# Nanobody replacements against an NAD(P)-binding domain protein

The target is an NAD(P)-binding domain-containing protein from Gammaproteobacteria.

Target sequence: MNDIAIVLGATGAVGKQLVRQLSVRADISRVIVISRRDLALSDEFAGADIAKLDLKVVDFQQLEQQVRSLIPADSLAFIALGTTQKQAGSQAAFRQIDHELAVAFARACKSAAVARLGVITAVGANVNSLSFYSRVKGEVERDIQALDLPSVFFARPSLLLGRPDDGRFAEKLTYMVFRPLTPWLPKAIRPVSVQCVAAAMLNVAYDADIDSAAFILTNAQIHQRCS

Starting nanobody, numbered sequentially along the chain: QVQLVETGGGSVQAGDSLTLSCAASERIDDLIFMGWYRQVPGKEREPVAALFVPKDITNYADSVEGRFTISRDNAKNTMYLRMSSLKPEDTAVYYCAAVEYGSWSASDIYWGQGTQVTVSS

Here is the predicted structure of the unmutated complex.
């Protein structure tokens, strides 16, 4: 296993946690952060070992082409993209951003011979879903699986909770609304912290006993593997 | 932006039934969560019933278990709360809440304006 990790979607809620948790591992020497814009790394990734972070600014309209030379062979790769229909402006724009970028990066990971690719999708991801969001996430899973990477896994979290002290008021409000419901929900749909999702994804990324070409990390397994 | 409109509140006698409706401006299948909360003046808003859309899972507060039932009509983008065996303690303003899929920002928690339910002895 190579000592280098590469993260697409690093500024998202789970992506930040992936970068932080990877950077403090003794067996990781470098975390490549793919971004469409310049970042103040110490501000963006407080708590990370900044000396290990390697920022690469790329044009997302040429994502596959520009990242092909940036992905080391045998590295661990992660796709932690996330947007909403509201932020994208339309269903078509959401699909182009979330599906097209994820698949383009996965193609580059295949070409670079990464050791393992972890992808965040969502609970309910299914190409036959009546939900537009769930259908797009299911199509991401289908189309990345069709690339035949030697090892890929899909993390399917339920509703994500940020840390209450993360400094973002809106995440604190979601946490307060859902905290009373959490004890009475089964693990299959129980809201899950972004820290827990990242920890579970790393737990799977380093699990040598997972030998399937495509592994589904369910929300229940996320709760199990992060505790 | 999801708009939620509650209807169906009113005054009833203890033991009666009442059904609340929550009409959403979005398809229910594009939401990850819908739920009913209630609030008595001077107290915090408390959860009553929850619908987790991906697997159609429902849960209820202990105080309403067995008496209240959540359901939905996807064609009308409407969630319902059927309340039976109503007690004076069920008197409150009832709010529906919803959360969109893919939101990693809690600013996407949407609330209706509320509907009053009054249960007389």
């Amino acid at each position: 296993m190579n000592d280098i990790a590469i993260v697409l979607g690093a500024t998202g809620a789970v992506g930040k946690q992936l970068v932080r948790q990877l950077s403090v591992r003794a067996d990781i020497s470098r975390v490549i952060v793919i971004s469409r814009r310049d970042l103040a790394l110490s501000d963006e990734f407080a708590g990370a070992d900044i000396a290990k972070l390697d920022l690469k600014v790329v044009d997302f309209q040429q994502l596959e082409q520009q990242v092909r030379s940036l992905i080391p062979a045998d590295s661990l790769a992660f796709i932690a993209l996330g947007t909403t229909q509201k932020q994208a402006g339309s269903q078509a724009a959401f699909r182009q951003i979330d599906h097209e970028l994820a698949v383009a990066f996965a193609r580059a990971c295949k070409s670079a011979a990464v050791a393992r690719l972890g992808v965040i999708t969502a609970v309910g991801a299914n190409v036959n879903s009546l939900s537009f969001y769930s259908r797009v996430k299911g199509e991401v899973e289908r189309d990345i699986q069709a690339l035949d990477l030697p090892s890929v896994f899909f993390a399917r979290p339920s509703l994500l909770l940020g840390r209450p002290d993360d400094g973002r008021f809106a995440e604190k409000l979601t946490y307060m609304v859902f905290r009373p419901l959490t004890p009475w929900l089964p693990k299959a749909i129980r809201p899950v912290s972004v820290q827990c999702v990242a920890a579970a994804m790393l737990n799977v990324a380093y699990d040598a006993d997972i030998d399937s070409a495509a592994f589904i990390l369910t929300n229940a397994q996320i709760h199990q593997r992060c505790s | 932006q999801v708009q939620l409109v509650e209807t169906g509140g009113g005054s009833v006698q203890a033991g009666d039934s009442l059904t609340l409706s929550c009409a959403a401006s979005e398809r229910i299948d594009d939401l990850i969560f819908m739920g009913w909360y209630r609030q008595v003046p001077g107290k915090e808003r408390e959860p009553v019933a929850a619908l987790f859309v991906p697997k159609d899972i429902t849960n209820y507060a202990d105080s309403v278990e067995g008496r209240f039932t959540i359901s939905r009509d996807n064609a009308k983008n409407t969630m319902y709360l059927r309340m039976s065996s109503l007690k004076p303690e069920d008197t409150a303003v009832y709010y529906c809440a919803a959360v969109e899929y893919g939101s990693w920002s809690a600013s996407d928690i949407y609330w209706g304006q509320g509907t009053q339910v009054t249960v007389s002895s």

Nothing here is measured: all structures and binding outcomes are computed predictions.

## F33I + Y101R

Is it true that F33I + Y101R boosts the binder's affinity?

No, predicted affinity goes down, and the starting design remains the reference. There, binder F33 rests against target F178 and L181, while binder Y101 touches target Y133 and hydrogen-bonds to S134. Losing either ring could matter, but the variant cannot be placed reliably enough to tell.

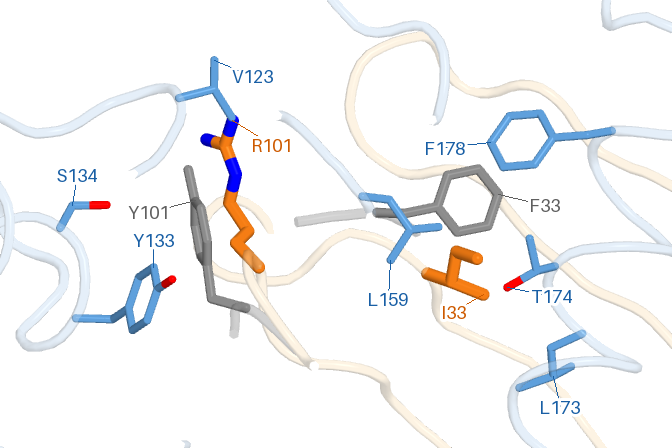
F33I + Y101R, with old side chains gray, new ones orange and target residues, including Y133, S134 and F178, blue. Only one of the repeated predictions is pictured each time, with dashes for its possible hydrogen bonds; some don't hold up in repeat predictions, and the text doesn't count them.

## R27E

How is R27E expected to bind relative to the reference?

Likely comparably, so it is not kept. Binder R27, in CDR1, hydrogen-bonds to the backbone of target L130, whereas glutamate finds no lasting partner. That bond appears dispensable.

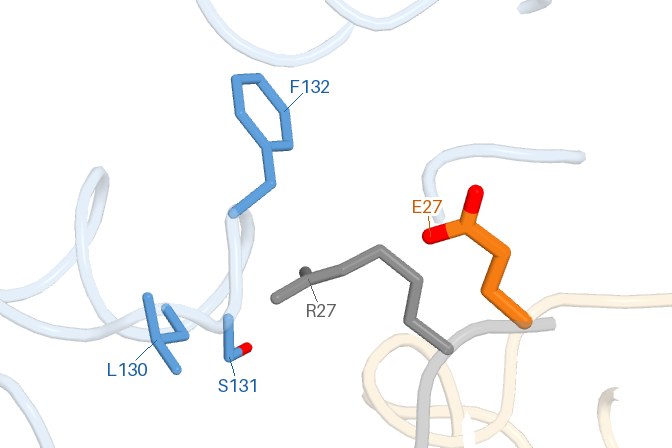
R27E beside target L130, S131 and F132.

## D30E + S105T

Is it true that D30E + S105T makes a weaker binder?

No, predicted binding barely shifts, and the reference stands. Binder E30 keeps the aspartate's hydrogen bond to the backbone of target F132 and also leans against that residue. At binder position 105, serine and threonine both only graze the target.

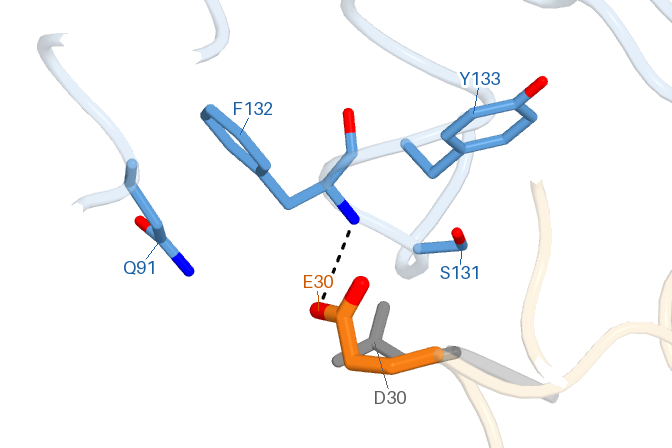
D30E near target S131, F132 and Y133.

## F33G + D108S

Would I regret ordering F33G + D108S?

Probably; predicted binding gets worse, and the pair is dropped. Glycine removes the binder ring that meets target F178 and L181, and serine gives up a salt bridge to target K86. The modelled complex is too uncertain to show the new contacts.

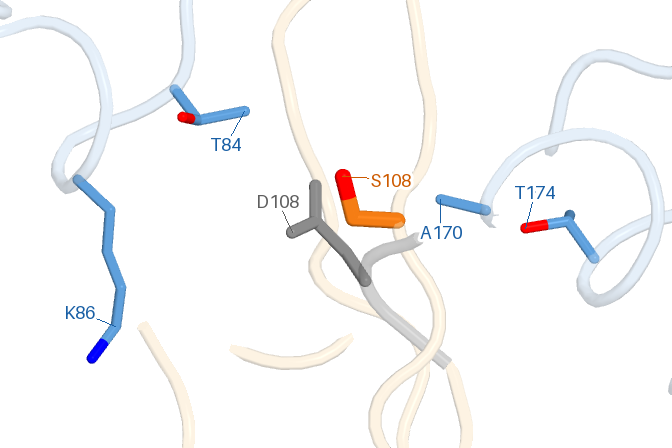
D108S with target T84, K86, A170 and T174.

## N59H + W104Q

Is binding worse or better with N59H + W104Q?

Better, by prediction, and this becomes the reference. In CDR3, binder Q104 retains the tryptophan's contact with target L160 and also reaches target A13, hydrogen-bonding to its backbone. A flexible amide plausibly suits that loop.

In CDR2, binder H59 still touches target W184 but lacks the asparagine's hydrogen bond to it and contact with target L185. The salt bridge from binder D108 to target K86 also disappears. This step alone cannot apportion the gain.

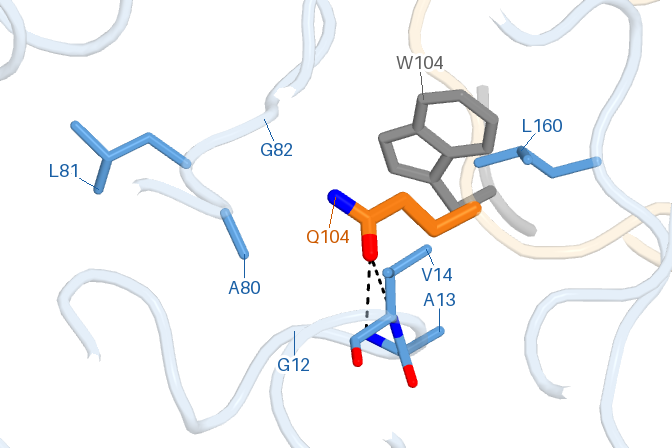
W104Q among target A13, V14, G82 and L160.

## D108R + I109Y

Will D108R + I109Y let the binder engage the target more strongly?

Yes, more strongly in the prediction, and both carry forward. Binder I109 only brushes target V177, whereas the larger tyrosine lies against target T174 and F178 and hydrogen-bonds to the L160 backbone. Binder D108 skims target Q87, and arginine has no stable partner.

The binder also shifts: its E26 and E100 gain salt bridges to target K86, while contacts with target F132, S158 and V123 are lost. The benefit may come from this whole rearrangement.

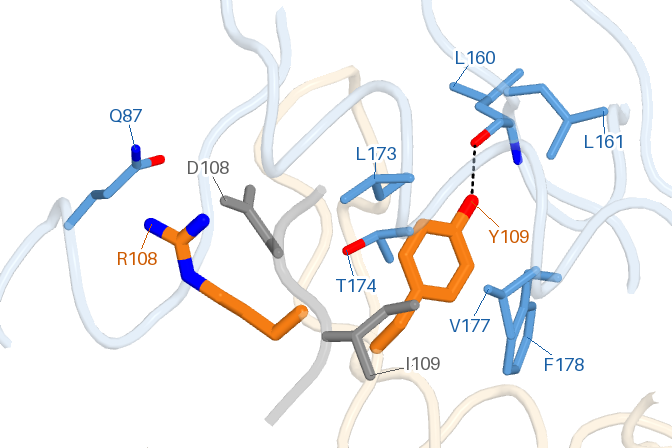
D108R + I109Y with target Q87, L160, T174 and F178.

## I32Q

True or false: would I32Q boost affinity?

True, predicted affinity goes up, and Q32 joins the reference. Both side chains sit against target L159, so the local contacts do not explain it. The effect may be indirect, since binder Q104 and S107 gain backbone-to-backbone hydrogen bonds with target A13 and L160, respectively.

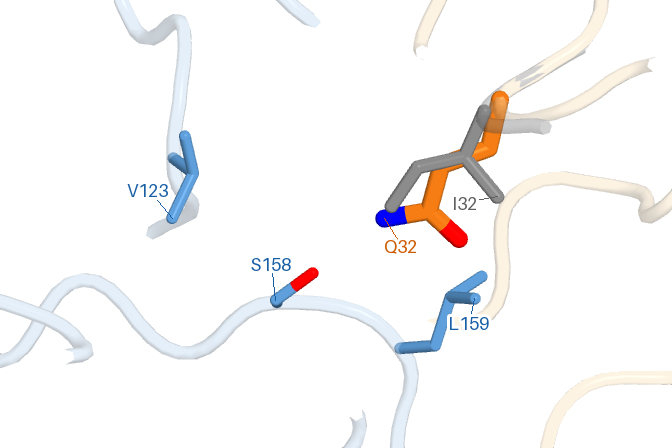
I32Q beside target V123, S158 and L159.

## H59N

What binding outcome is expected from H59N?

It is likely impaired relative to the reference, so histidine stays. By now, binder H59 hydrogen-bonds to the backbone of target W184 and touches W184, L185 and P186. Asparagine preserves all but the P186 contact, suggesting that the ring's broader surface helps. The bond between binder S107 and target L160 also goes, which may contribute.

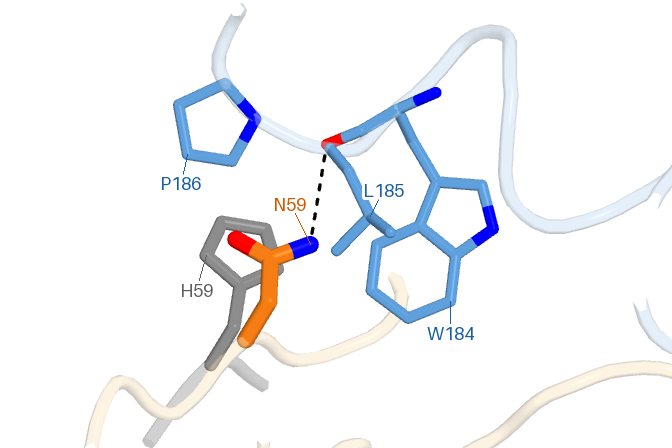
H59N against target W184, L185 and P186.

## D29Y + Q104W

True or false: does D29Y + Q104W weaken the binder?

False; computed binding hardly moves, and neither replacement is adopted. Binder Y29, like aspartate, touches target L130 and bonds through its own backbone to target S131. Binder W104 gives up the glutamine's backbone bonds with target A13 and V14 but adds contact with I120 and L160. Nonpolar packing may compensate for the lost bonds.

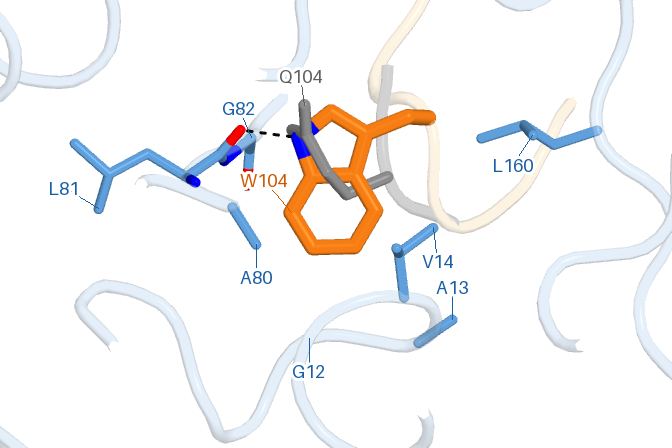
Q104W among target A13, V14, L81 and L160.

## Y101H + G102S

Is Y101H + G102S an order I would regret?

No, it improves predicted binding and becomes the reference. Binder H101 keeps the tyrosine's contacts with target S131 and Y133, though not its bond to S134. Where binder G102 makes only glancing contact, serine bonds through its backbone to target Y133, rests on target L160 and hydrogen-bonds to that residue's backbone. Bridging these two target sites is a plausible benefit, although neither replacement is tested alone.

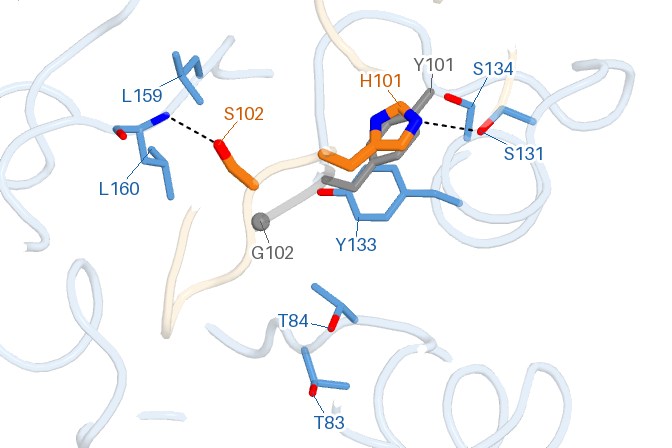
Y101H + G102S with target S131, Y133, S134 and L160.

## E100L + H101K

Does binding get worse or better with E100L + H101K?

Far worse in the prediction, so the reference holds. Leucine cannot replace the salt bridge from binder E100 to target K86 and makes no consistent contact. Binder K101 keeps the histidine's partners and adds a bond to target S134, but binder S102 loses its bond to target L160. Removing a negative charge and adding a positive one near a target lysine may be the main cost.

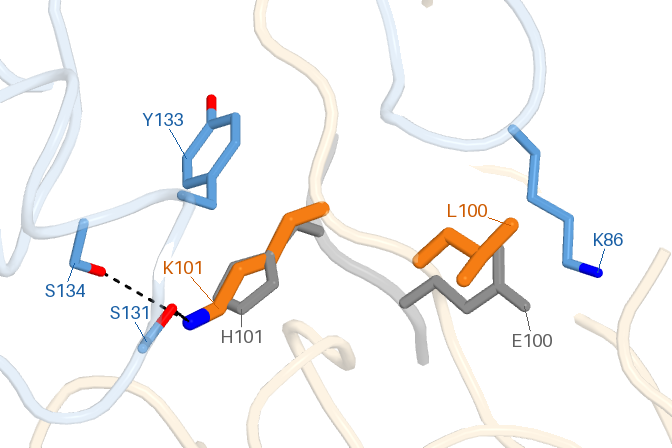
E100L + H101K with target K86, S131, Y133 and S134.

## S103A + S107F

Will the binder hold the target more strongly with S103A + S107F?

No, less strongly as modelled, and both serines stay. Binder S103 sits against target T83, which alanine scarcely reaches. Binder F107 meets target R163, T174 and F178, where serine only grazes L159 and L160. Meanwhile, binder Q104 loses a backbone bond to target G82, so the pair may disturb how CDR3 sits despite the added packing.

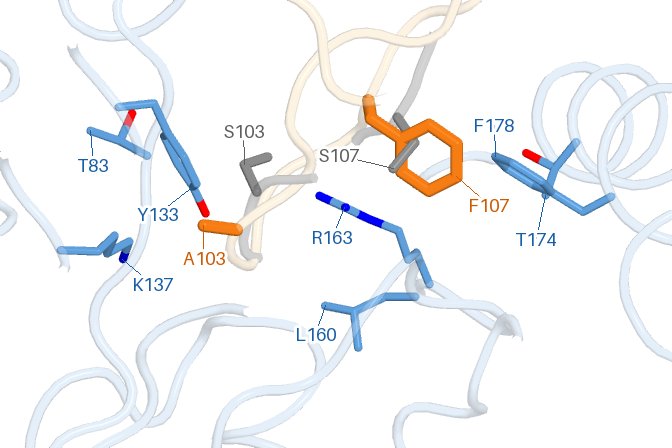
S103A + S107F with target T83, R163, T174 and F178.

## F52N + S103Y

Is it true that F52N + S103Y raises affinity?

No, predicted affinity falls sharply, and the pair is discarded. In the reference, binder F52 covers nonpolar target V123 and I189, and binder S103 adjoins target T83. Asparagine may suit that patch poorly and tyrosine may crowd CDR3, but no dependable structure emerges to support either idea.

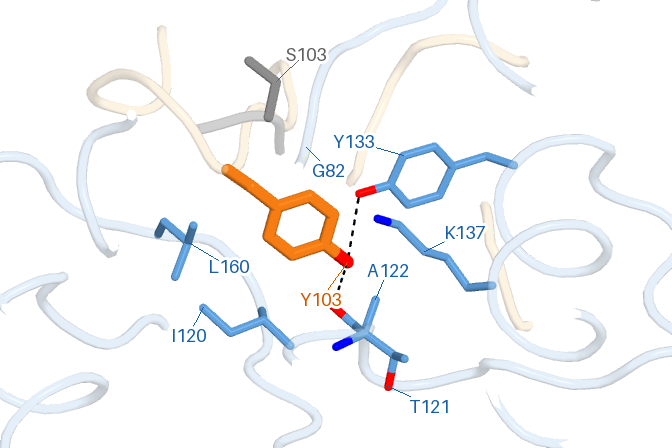
S103Y near target G82, I120, Y133 and L160.

## F33W + S102I

How should F33W + S102I compare with the reference?

Binding is predicted to be severely impaired, and the reference is unchanged. Binder W33 touches the same target residues as phenylalanine: L159, L185 and I189. Binder I102 keeps the backbone bond to target Y133 and spreads over S158 to L160, but loses the serine's bond to L160. Binder Q104 also loses bonds to target A13 and G82. The missing hydroxyl or extra bulk at either position could be responsible.

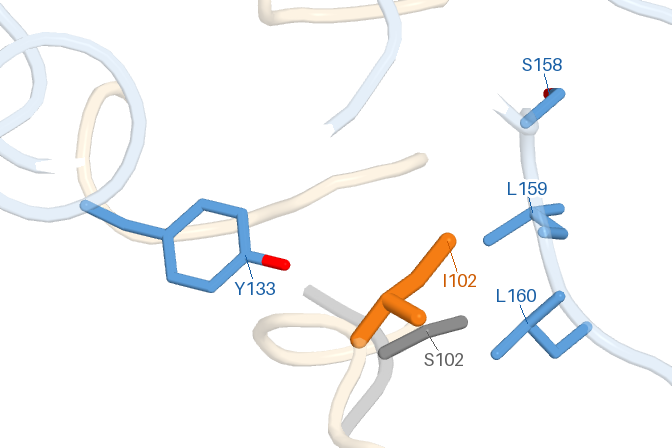
S102I with target Y133, S158, L159 and L160.

## What does this target want from a binder?

The best design carries I32Q + N59H + Y101H + G102S + W104Q + D108R + I109Y and is predicted to bind far better than the start, with a confidently modelled interface.

Its sequence: QVQLVETGGGSVQAGDSLTLSCAASERIDDLQFMGWYRQVPGKEREPVAALFVPKDITHYADSVEGRFTISRDNAKNTMYLRMSSLKPEDTAVYYCAAVEHSSQSASRYYWGQGTQVTVSS

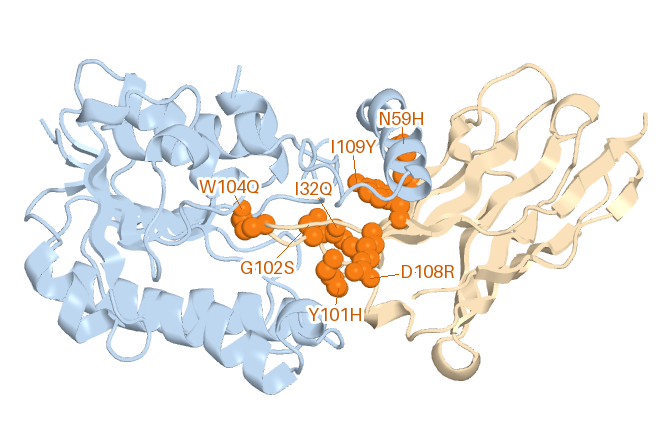
The final complex, with the target pale blue, the binder pale orange and side chains that differ from the start as orange spheres.

The predictions favor a polar CDR3 stretch that hydrogen-bonds to the target's backbone. Binder H101 meets target S131 and Y133, small S102 and S103 fit by target L160 and T83, and binder Q104 reaches target A13, V14 and G82. Tryptophan at 104 does about as well when paired with D29Y. Acidic binder E26 and E100 complement target K86.

Elsewhere, they favor rings against largely nonpolar surfaces: binder F33 on target L159, L185 and I189, binder F52 on target V123 and I189, and binder Y109 on target T174 and F178. Single replacements give the clearest support for binder H59 over asparagine beside target W184 to P186, and binder Q32 over isoleucine beside target L159.

They argue against replacing binder F33 or F52, removing the charge at 100, or putting bulky side chains at 102, 103 or 107, though each of these warnings rests on paired replacements.